Side-chain requirements of an antibody Fv directed at ribosomal protein uL24

The site on bacterial large ribosomal subunit protein uL24 posed a problem of mixed chemistry. Its strands carry acidic, basic, small polar and hydrophobic side chains close together, so a binder must cover nonpolar surface while compensating the polar groups from which it displaces water.

The target sequence was: MKIRVGDNVIVRTGKDRGKSGVVSKIYIAQEKVLVEGVNAKIKHVKGRDGVPGDRTEIFVPIHISNVSVVDPKSGKPTRVGYLVDAKGAKTRVAKKSGQAITKAAAAKKEAPKKEASKKEVKKIKA

The starting Fv was: VH: EVQLQQSGAELVRAGSSVKMSCKASGYTFTNFGMNWVKQRPGQGLEWIGYINPKYDLIKYNEKFKGKTTLTVDKSSSTAYMQLRSLTSEDSAVYFCARRPEGSNPFTLGYWGQGTTLTVSS VL: DIQMTQTTSSLSASLGDRVTISCRASQDIYKNLNWYQQKPDGTVSLLIYYASKLFSGVPSRFSGSGSGTDYSLTISNLEQEDIATYFCQQSLPPPATFGGGTKLEIK

This is the structural model for those sequences.
Amino acid sequence: MKIRVGDNVIVRTGKDRGKSGVVSKIYIAQEKVLVEGVNAKIKHVKGRDGVPGDRTEIFVPIHISNVSVVDPKSGKPTRVGYLVDAKGAKTRVAKKSGQAITKAAAAKKEAPKKEASKKEVKKIKA
Amino acid sequence: EVQLQQSGAELVRAGSSVKMSCKASGYTFTNFGMNWVKQRPGQGLEWIGYINPKYDLIKYNEKFKGKTTLTVDKSSSTAYMQLRSLTSEDSAVYFCARRPEGSNPFTLGYWGQGTTLTVSS
Amino acid sequence: DIQMTQTTSSLSASLGDRVTISCRASQDIYKNLNWYQQKPDGTVSLLIYYASKLFSGVPSRFSGSGSGTDYSLTISNLEQEDIATYFCQQSLPPPATFGGGTKLEIK
């Protein structure tokens, strides 16, 4: 599957045509992607028994045939190709520009320091 | 109501690091990503990056990638931005911002009040 | 990166006037264009997103239009509280980029 989490995509067809978003999840078996900012729906959860009701935005998955990856260099829709290096590793590229389509960085969790953790402190420089 | 409360002003020496915070309230923190924006007089506004706690997804403006680290603490509903190797060019007001419902992720619907950073030589 | 240009850096107008602020993108941005207001105290607020959608709580005297590379913000019936600097922003693809701003003053 050529589309990956973190890709910028634009909708090619339908009522959301021209809208853009970021791929948040991929459904390989259904050939769908969940795109933040596209195909939004409001989910209402009624309150009960002392729990307040809730209202949340969700994004309904969209079929990959209805989106295009955005070329990171030009900002235009692009088809995705591959460059294969000498080791056989594939890199996704925008076909027209040749620009690599890089993965998004994983979010890091903020971890509070419990106390002065003295792991292998910096030793070499004393 | 959606509120973003940023940490207080910072005065720091060149070469050091600073970590500023953006505490969210009035919504489920993990349902929305957080954007960060820099504003210097005369240079206008610059988008720094975006972090989405639900999908463990982060995007940086390439200009800031080596300068900044974006993190979140889901348990405290707080986003953080660390700036390292500070220079006078880093003196600015920094904003956090969340998208409104029905928008793309980089639309800045709700803004924090800003954190002023002053870097002294 | 996509460059956003606001050729008018400052603008003076009278109360009750209709004001139009222009913004041009260096390429088609598919209506991924937002407008922000920054008050003199530094407070920033969203006015318009997706070129023409009015954000919640924003007065209807604000409107946005445009497509392709050319966009505008219109303020009808200018009021004293509209003294501010107005920025356009292309929001997708990242990096999101801003115009240089248009400072609005009332005579």
């Amino acid at each position: 599957m050529k589309i990956r989490v973190g890709d910028n995509v634009i909708v090619r067809t339908g009522k959301d045509r021209g809208k853009s978003g970021v791929v948040s999840k991929i459904y390989i078996a259904q050939e769908k992607v969940l795109v933040e900012g596209v195909n939004a729906k409001i989910k209402h959860v009624k309150g009960r028994d002392g729990v307040p009701g809730d209202r949340t935005e969700i994004f309904v998955p969209i079929h990959i045939s209805n989106v295009s990856v955005v070329d990171p260099k030009s900002g235009k829709p692009t088809r995705v190709g591959y460059l294969v290096d000498a080791k056989g590793a594939k890199t996704r590229v925008a076909k027209k520009s040749g620009q690599a389509i890089t993965k998004a960085a994983a979010a890091k969790k903020e971890a509070p320091k419990k106390e002065a953790s003295k792991k292998e402190v910096k030793k070499i420089k004393a | 109501e959606v509120q973003l409360q940023q940490s207080g002003a910072e005065l720091v020496r060149a070469g050091s690091s600073v970590k500023m915070s953006c505490k969210a309230s009035g919504y489920t923190f993990t349902n929305f990503g957080m954007n960060w924006v820099k504003q210097r007089p005369g240079q206008g506004l610059e988008w720094i990056g975006y972090i989405n706690p639900k999908y463990d997804l982060i995007k940086y403006n390439e200009k800031f990638k080596g300068k900044t680290t974006l993190t979140v603490d889901k348990s405290s509903s707080t986003a953080y931005m660390q700036l390292r190797s500070l220079t006078s060019e880093d003196s600015a007001v920094y904003f956090c911002a969340r998208r409104p419902e029905g928008s793309n992720p980089f639309t800045l619907g709700y803004w924090g009040q800003g954190t002023t950073l002053t870097v002294s030589s | 990166d996509i460059q956003m240009t606001q050729t008018t850096s400052s603008l003076s107008a009278s109360l009750g006037d209709r004001v139009t602020i222009s913004c041009r993108a260096s390429q088609d941005i598919y209506k991924n264009l937002n407008w922000y207001q920054q008050k003199p105290d530094g407070t920033v607020s969203l006015l318009i997103y997706y070129a023409s959608k009015l954000f919640s709580g924003v007065p209807s005297r604000f409107s946005g239009s445009g497509s392709g590379t050319d966009y505008s913000l219109t303020i009808s019936n200018l009021e004293q509280e509209d003294i501010a600097t107005y920025f356009c922003q292309q929001s997708l693809p990242p990096p999101a980029t801003f115009g240089g701003g248009t400072k609005l003053e009332i005579k």

All structures and outcomes below were computed, and remain plausible predictions that no experiment has checked. Binder residues are marked HC (heavy chain) or LC (light chain) and numbered sequentially along each chain, without an antibody numbering scheme. Each step made one substitution in the incumbent, the best design up to that point.

1. HC F32N replaced a CDR-H1 phenylalanine that only grazed target E57. The predicted verdict was neutral, and the starting design remained the incumbent. The asparagine lay in equally marginal contact with target E36, suggesting that neither side chain contributed much.

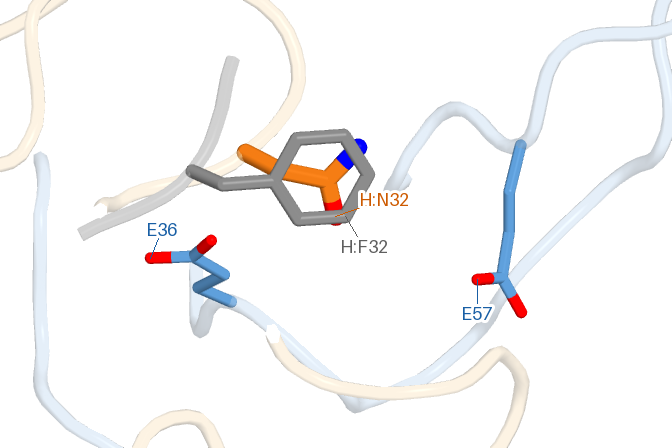
HC F32N beside target E36 and E57, with the old side chain in gray, the new one in orange and target residues in blue. Only one of the repeated predictions is pictured each time, with dashes for its possible hydrogen bonds; the text goes by what most predictions agree on, which may be fewer bonds.

2. HC P105S replaced a CDR-H3 proline that rested against target V22 and E36. With the substitution present, the binder's predicted hold tightened greatly, and this design became the incumbent. The serine formed a hydrogen bond to target E36 and the pose shifted, with HC N31 losing its bond to target T56 and HC E101 approaching the like-charged target E57. A hydroxyl can donate to a carboxylate as proline cannot, which probably helped, although freeing the loop from the proline ring may also have mattered.

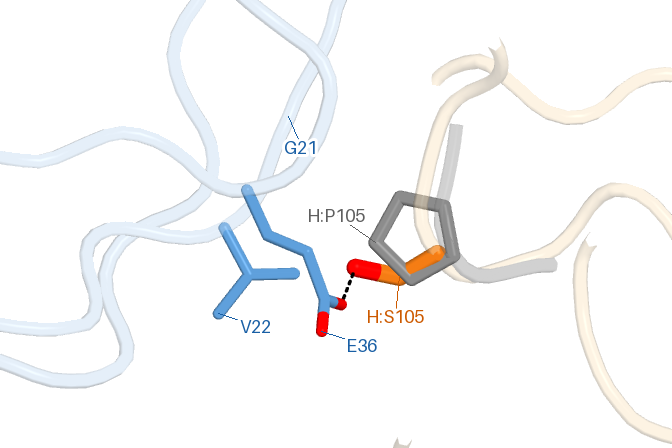
HC P105S with target G21, V22 and E36.

3. LC L92F changed a CDR-L3 leucine whose backbone was hydrogen-bonded to target N8 and S20. Predicted affinity increased relative to the incumbent, and the substitution was carried forward. In a shifted pose, the phenylalanine lay against target N8, S20, G21 and V70, while HC K59 gained a hydrogen bond to target N8. The broad ring probably covered this patch of mostly small residues more fully than leucine had.

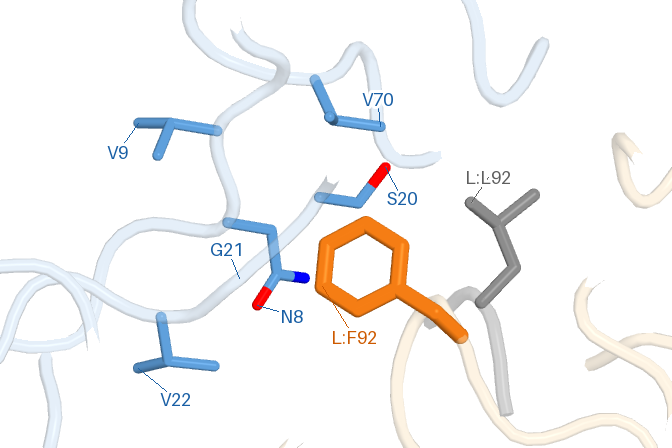
LC L92F with target N8, S20, G21 and V70, the old binder overlaid on the new pose.

4. LC P93L replaced the adjacent proline, which made only glancing contact with target N8. The computed verdict was a gain, and the variant became the incumbent. Leucine packed against target N8 and V70, plausibly extending the nonpolar contact begun by LC F92. The pose also moved, so that HC N104 bonded to target S20 and LC Q27 to the backbone of target G75, while LC F92 drew away from target N8 and G21.

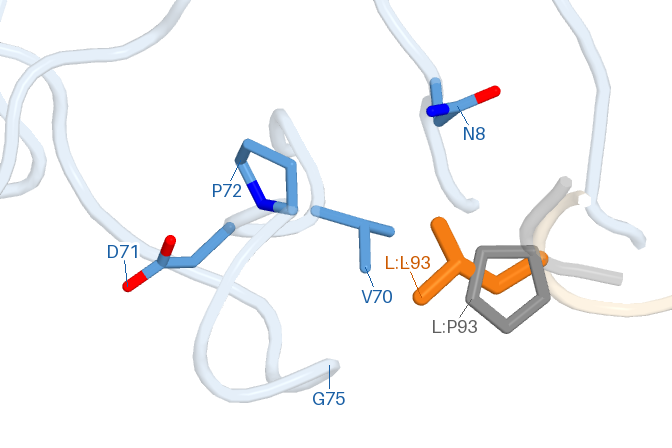
LC P93L among target N8, V70, D71, P72 and G75.

5. HC F32R returned to the CDR-H1 phenylalanine, then at the fringe of target E36 and E57. With arginine in place, the modelled hold stayed about the same, and the incumbent stood. The arginine formed a salt bridge with target E57, but the pose shifted and HC R99 lost its bridge to target E36. The added charge may simply have traded one ion pair for another.

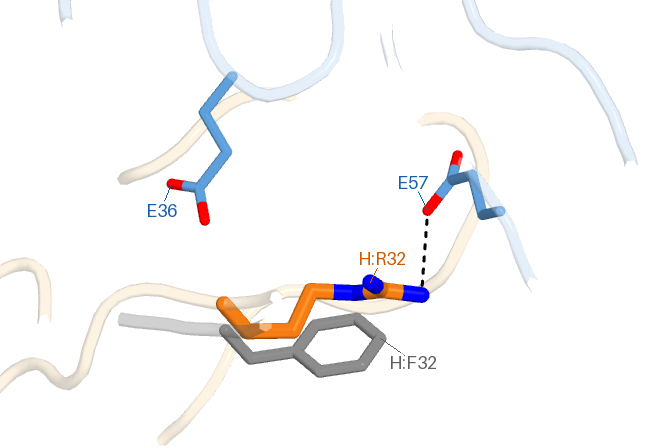
HC F32R with target E36 and E57.

6. LC P94F replaced a CDR-L3 proline that sat against target N8. Predicted affinity was maintained, and the substitution was not adopted. The new residue met target N8 through a backbone hydrogen bond, while several HC contacts were exchanged around target E36. The ring found no packing partner, which may explain why its bulk added nothing.

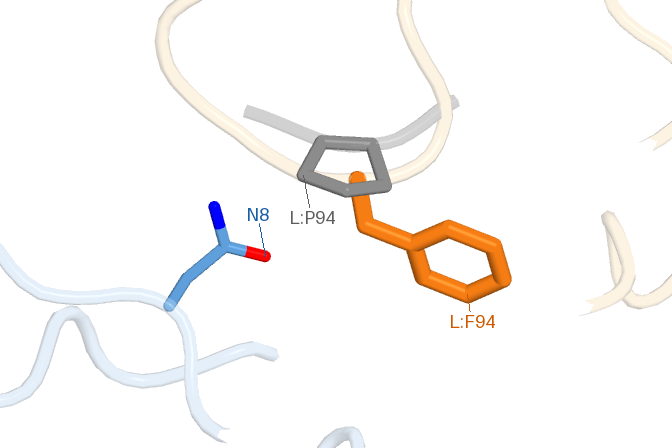
LC P94F with target N8.

7. HC E101Y replaced a CDR-H3 glutamate that pressed against target E57 despite their shared charge. The predicted result was neutral, leaving the incumbent in place. Tyrosine kept the packing, removed the like-charge pairing and hydrogen-bonded to the backbone of target R55. These contacts do not explain the absence of a gain.

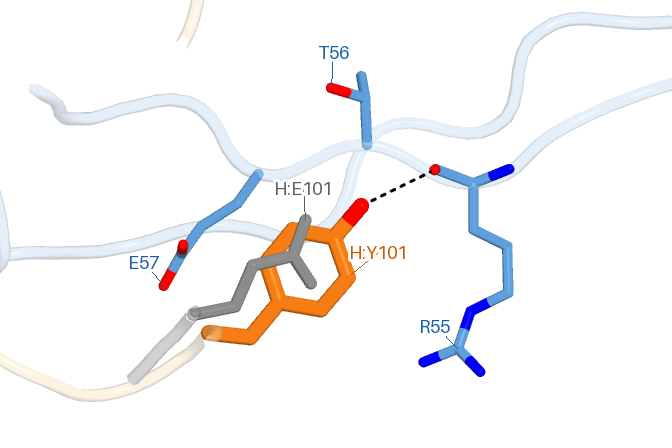
HC E101Y alongside target R55, T56 and E57.

8. HC R99S replaced a CDR-H3 arginine that formed salt bridges with target E36 and E57 and lay against target E36 and F59. With serine present, the predicted hold loosened, and arginine was retained. Serine scarcely reached target E36. New packing by HC F32 on target F59 and by HC N104 on target S20 apparently could not replace a long cationic side chain between the carboxylates.

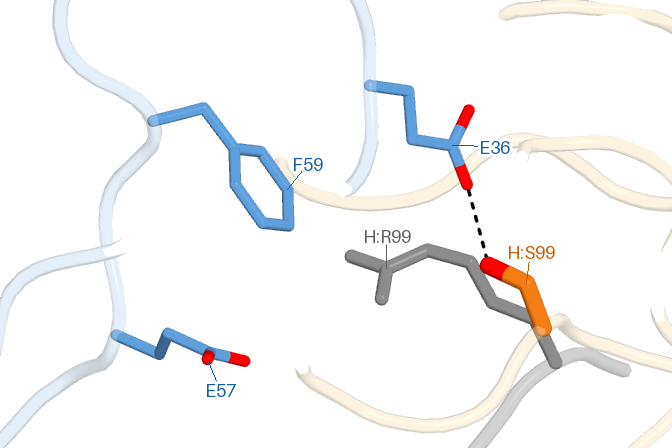
HC R99S with target E36, E57 and F59.

9. HC D56F altered a CDR-H2 aspartate that brushed target A106 and A107. Computed affinity stayed level with that of the incumbent, which was kept. Although the pose shifted, phenylalanine only skimmed target A107, so the position was probably too peripheral to bury a ring.

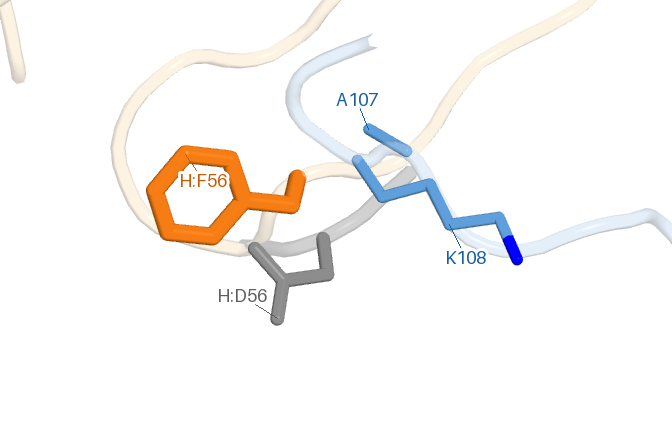
HC D56F with target A107 and K108, the old binder overlaid on the new pose.

10. LC Q27L replaced a CDR-L1 glutamine that touched target G75 and hydrogen-bonded to its backbone. The modelled verdict was neutral, and the incumbent was unchanged. Leucine preserved the packing without the bond, amid gains and losses elsewhere. That bond was perhaps worth little, or its loss was offset by the rearrangement.

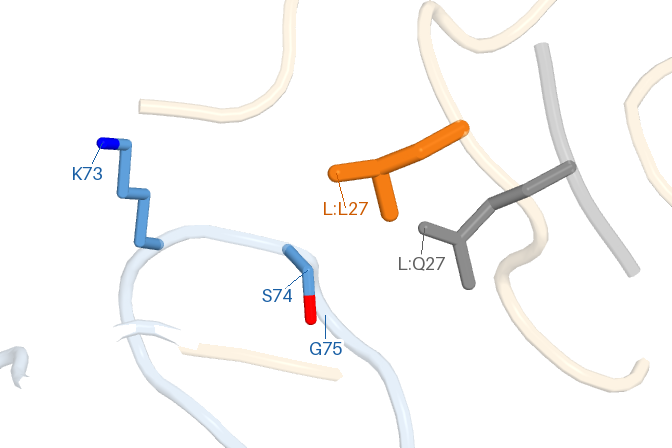
LC Q27L beside target K73, S74 and G75.

11. LC F92H exchanged the phenylalanine that by then covered target I10, S20 and V70, with a backbone hydrogen bond to S20. With histidine there, the expected hold was much the same, and phenylalanine stayed. In a shifted pose, histidine still packed against target V70 and hydrogen-bonded to target S20 and the backbone of target G75. Polar bonds may have compensated for the lost nonpolar contact, allowing either flat ring to serve.

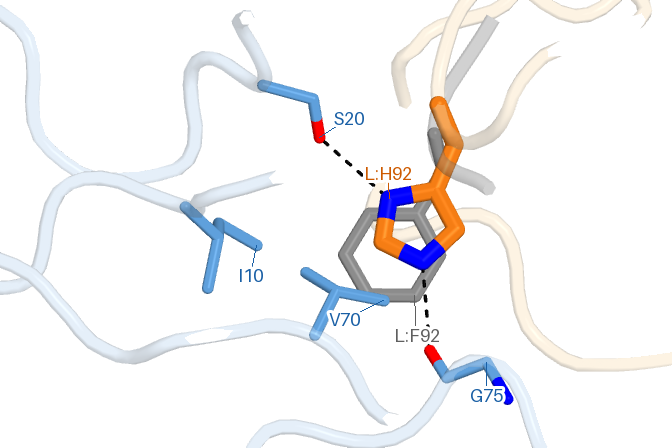
LC F92H with target I10, S20, V70 and G75.

12. HC D56N removed the charge from the aspartate bordering target A106 and A107. Predicted affinity was essentially unchanged, as was the incumbent. The pose shifted, and the asparagine made a backbone-to-backbone hydrogen bond with target A107. Such a bond needs no particular side chain, consistent with the similar showing of aspartate, asparagine and phenylalanine.

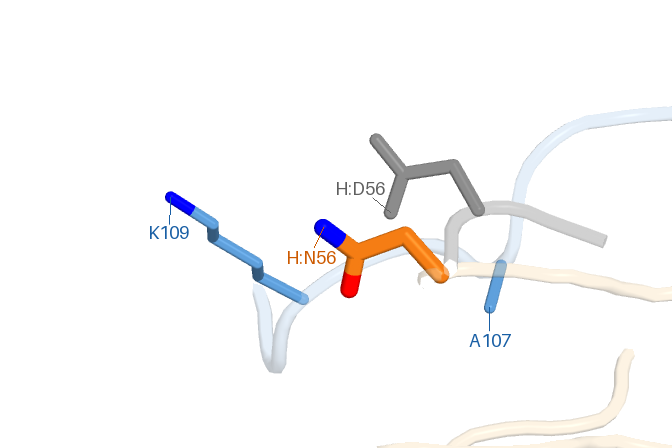
HC D56N with target A107 and K109.

13. HC Y50I replaced a CDR-H2 tyrosine that was hydrogen-bonded to target E36. The computed verdict was neutral, and tyrosine was kept. Isoleucine made no persistent contact with the target. As the pose moved, target E36 also lost its bond to the HC G33 backbone, but gained one from HC N52 and packing from HC Y55, suggesting that neighbours could compensate.

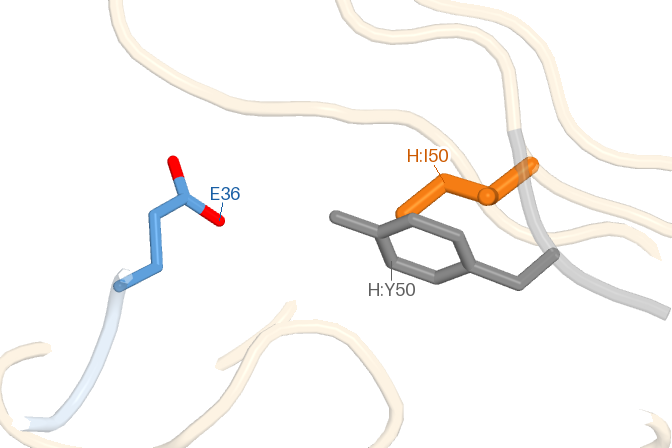
HC Y50I with target E36.

14. HC R99N revisited the arginine that bridged target E36 and E57 and leaned on target F59. With asparagine present, the predicted hold weakened, and the substitution was rejected. Asparagine had no lasting target contact, and in the shifted pose HC G33 lost its backbone bond to target E36. Like serine, it probably lacked the reach and charge this acidic patch called for, although the two properties were not tested separately.

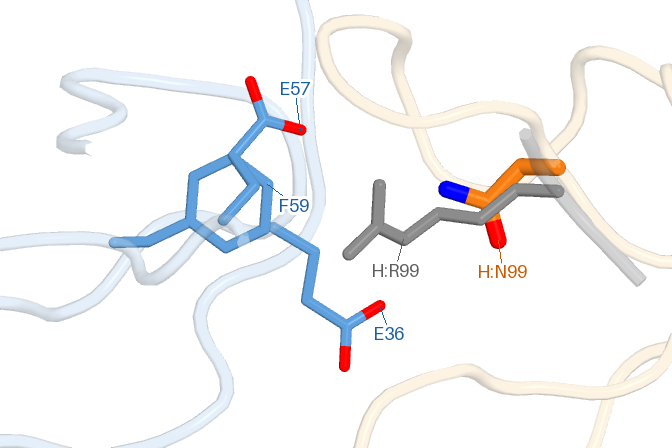
HC R99N with target E36, E57 and F59.

The best design overall was that of step 4, carrying HC P105S, LC L92F and LC P93L. It was predicted to be far better than the starting Fv, and its interface was modelled with confidence.

Its sequence was: VH: EVQLQQSGAELVRAGSSVKMSCKASGYTFTNFGMNWVKQRPGQGLEWIGYINPKYDLIKYNEKFKGKTTLTVDKSSSTAYMQLRSLTSEDSAVYFCARRPEGSNSFTLGYWGQGTTLTVSS VL: DIQMTQTTSSLSASLGDRVTISCRASQDIYKNLNWYQQKPDGTVSLLIYYASKLFSGVPSRFSGSGSGTDYSLTISNLEQEDIATYFCQQSFLPPATFGGGTKLEIK

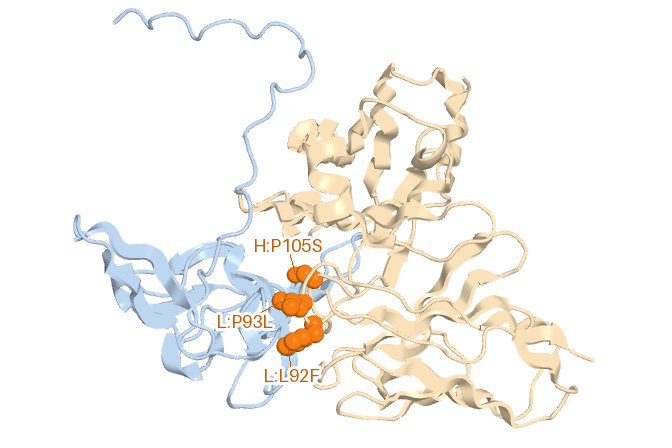
The final complex, with the target in pale blue, the binder in pale orange and the side chains changed from the start as orange spheres.

Taken together, the predictions favored a binder that met two regions of uL24 with different chemistry. At target E36 and E57, they favored a long, positively charged arginine at HC 99 and a small hydrogen-bond donor, serine, at HC 105, which gave the largest predicted gain. Across target N8, I10, S20 and V70, they favored a flat ring at LC 92, either phenylalanine or histidine, beside an aliphatic leucine at LC 93.

The change to avoid was a shorter, neutral residue at HC 99. The substitutions tried at HC 32, 50, 56 and 101 and at LC 27 and 94 were tolerated without predicted benefit, so an added ring, salt bridge or hydrogen bond was not in itself enough to improve a design.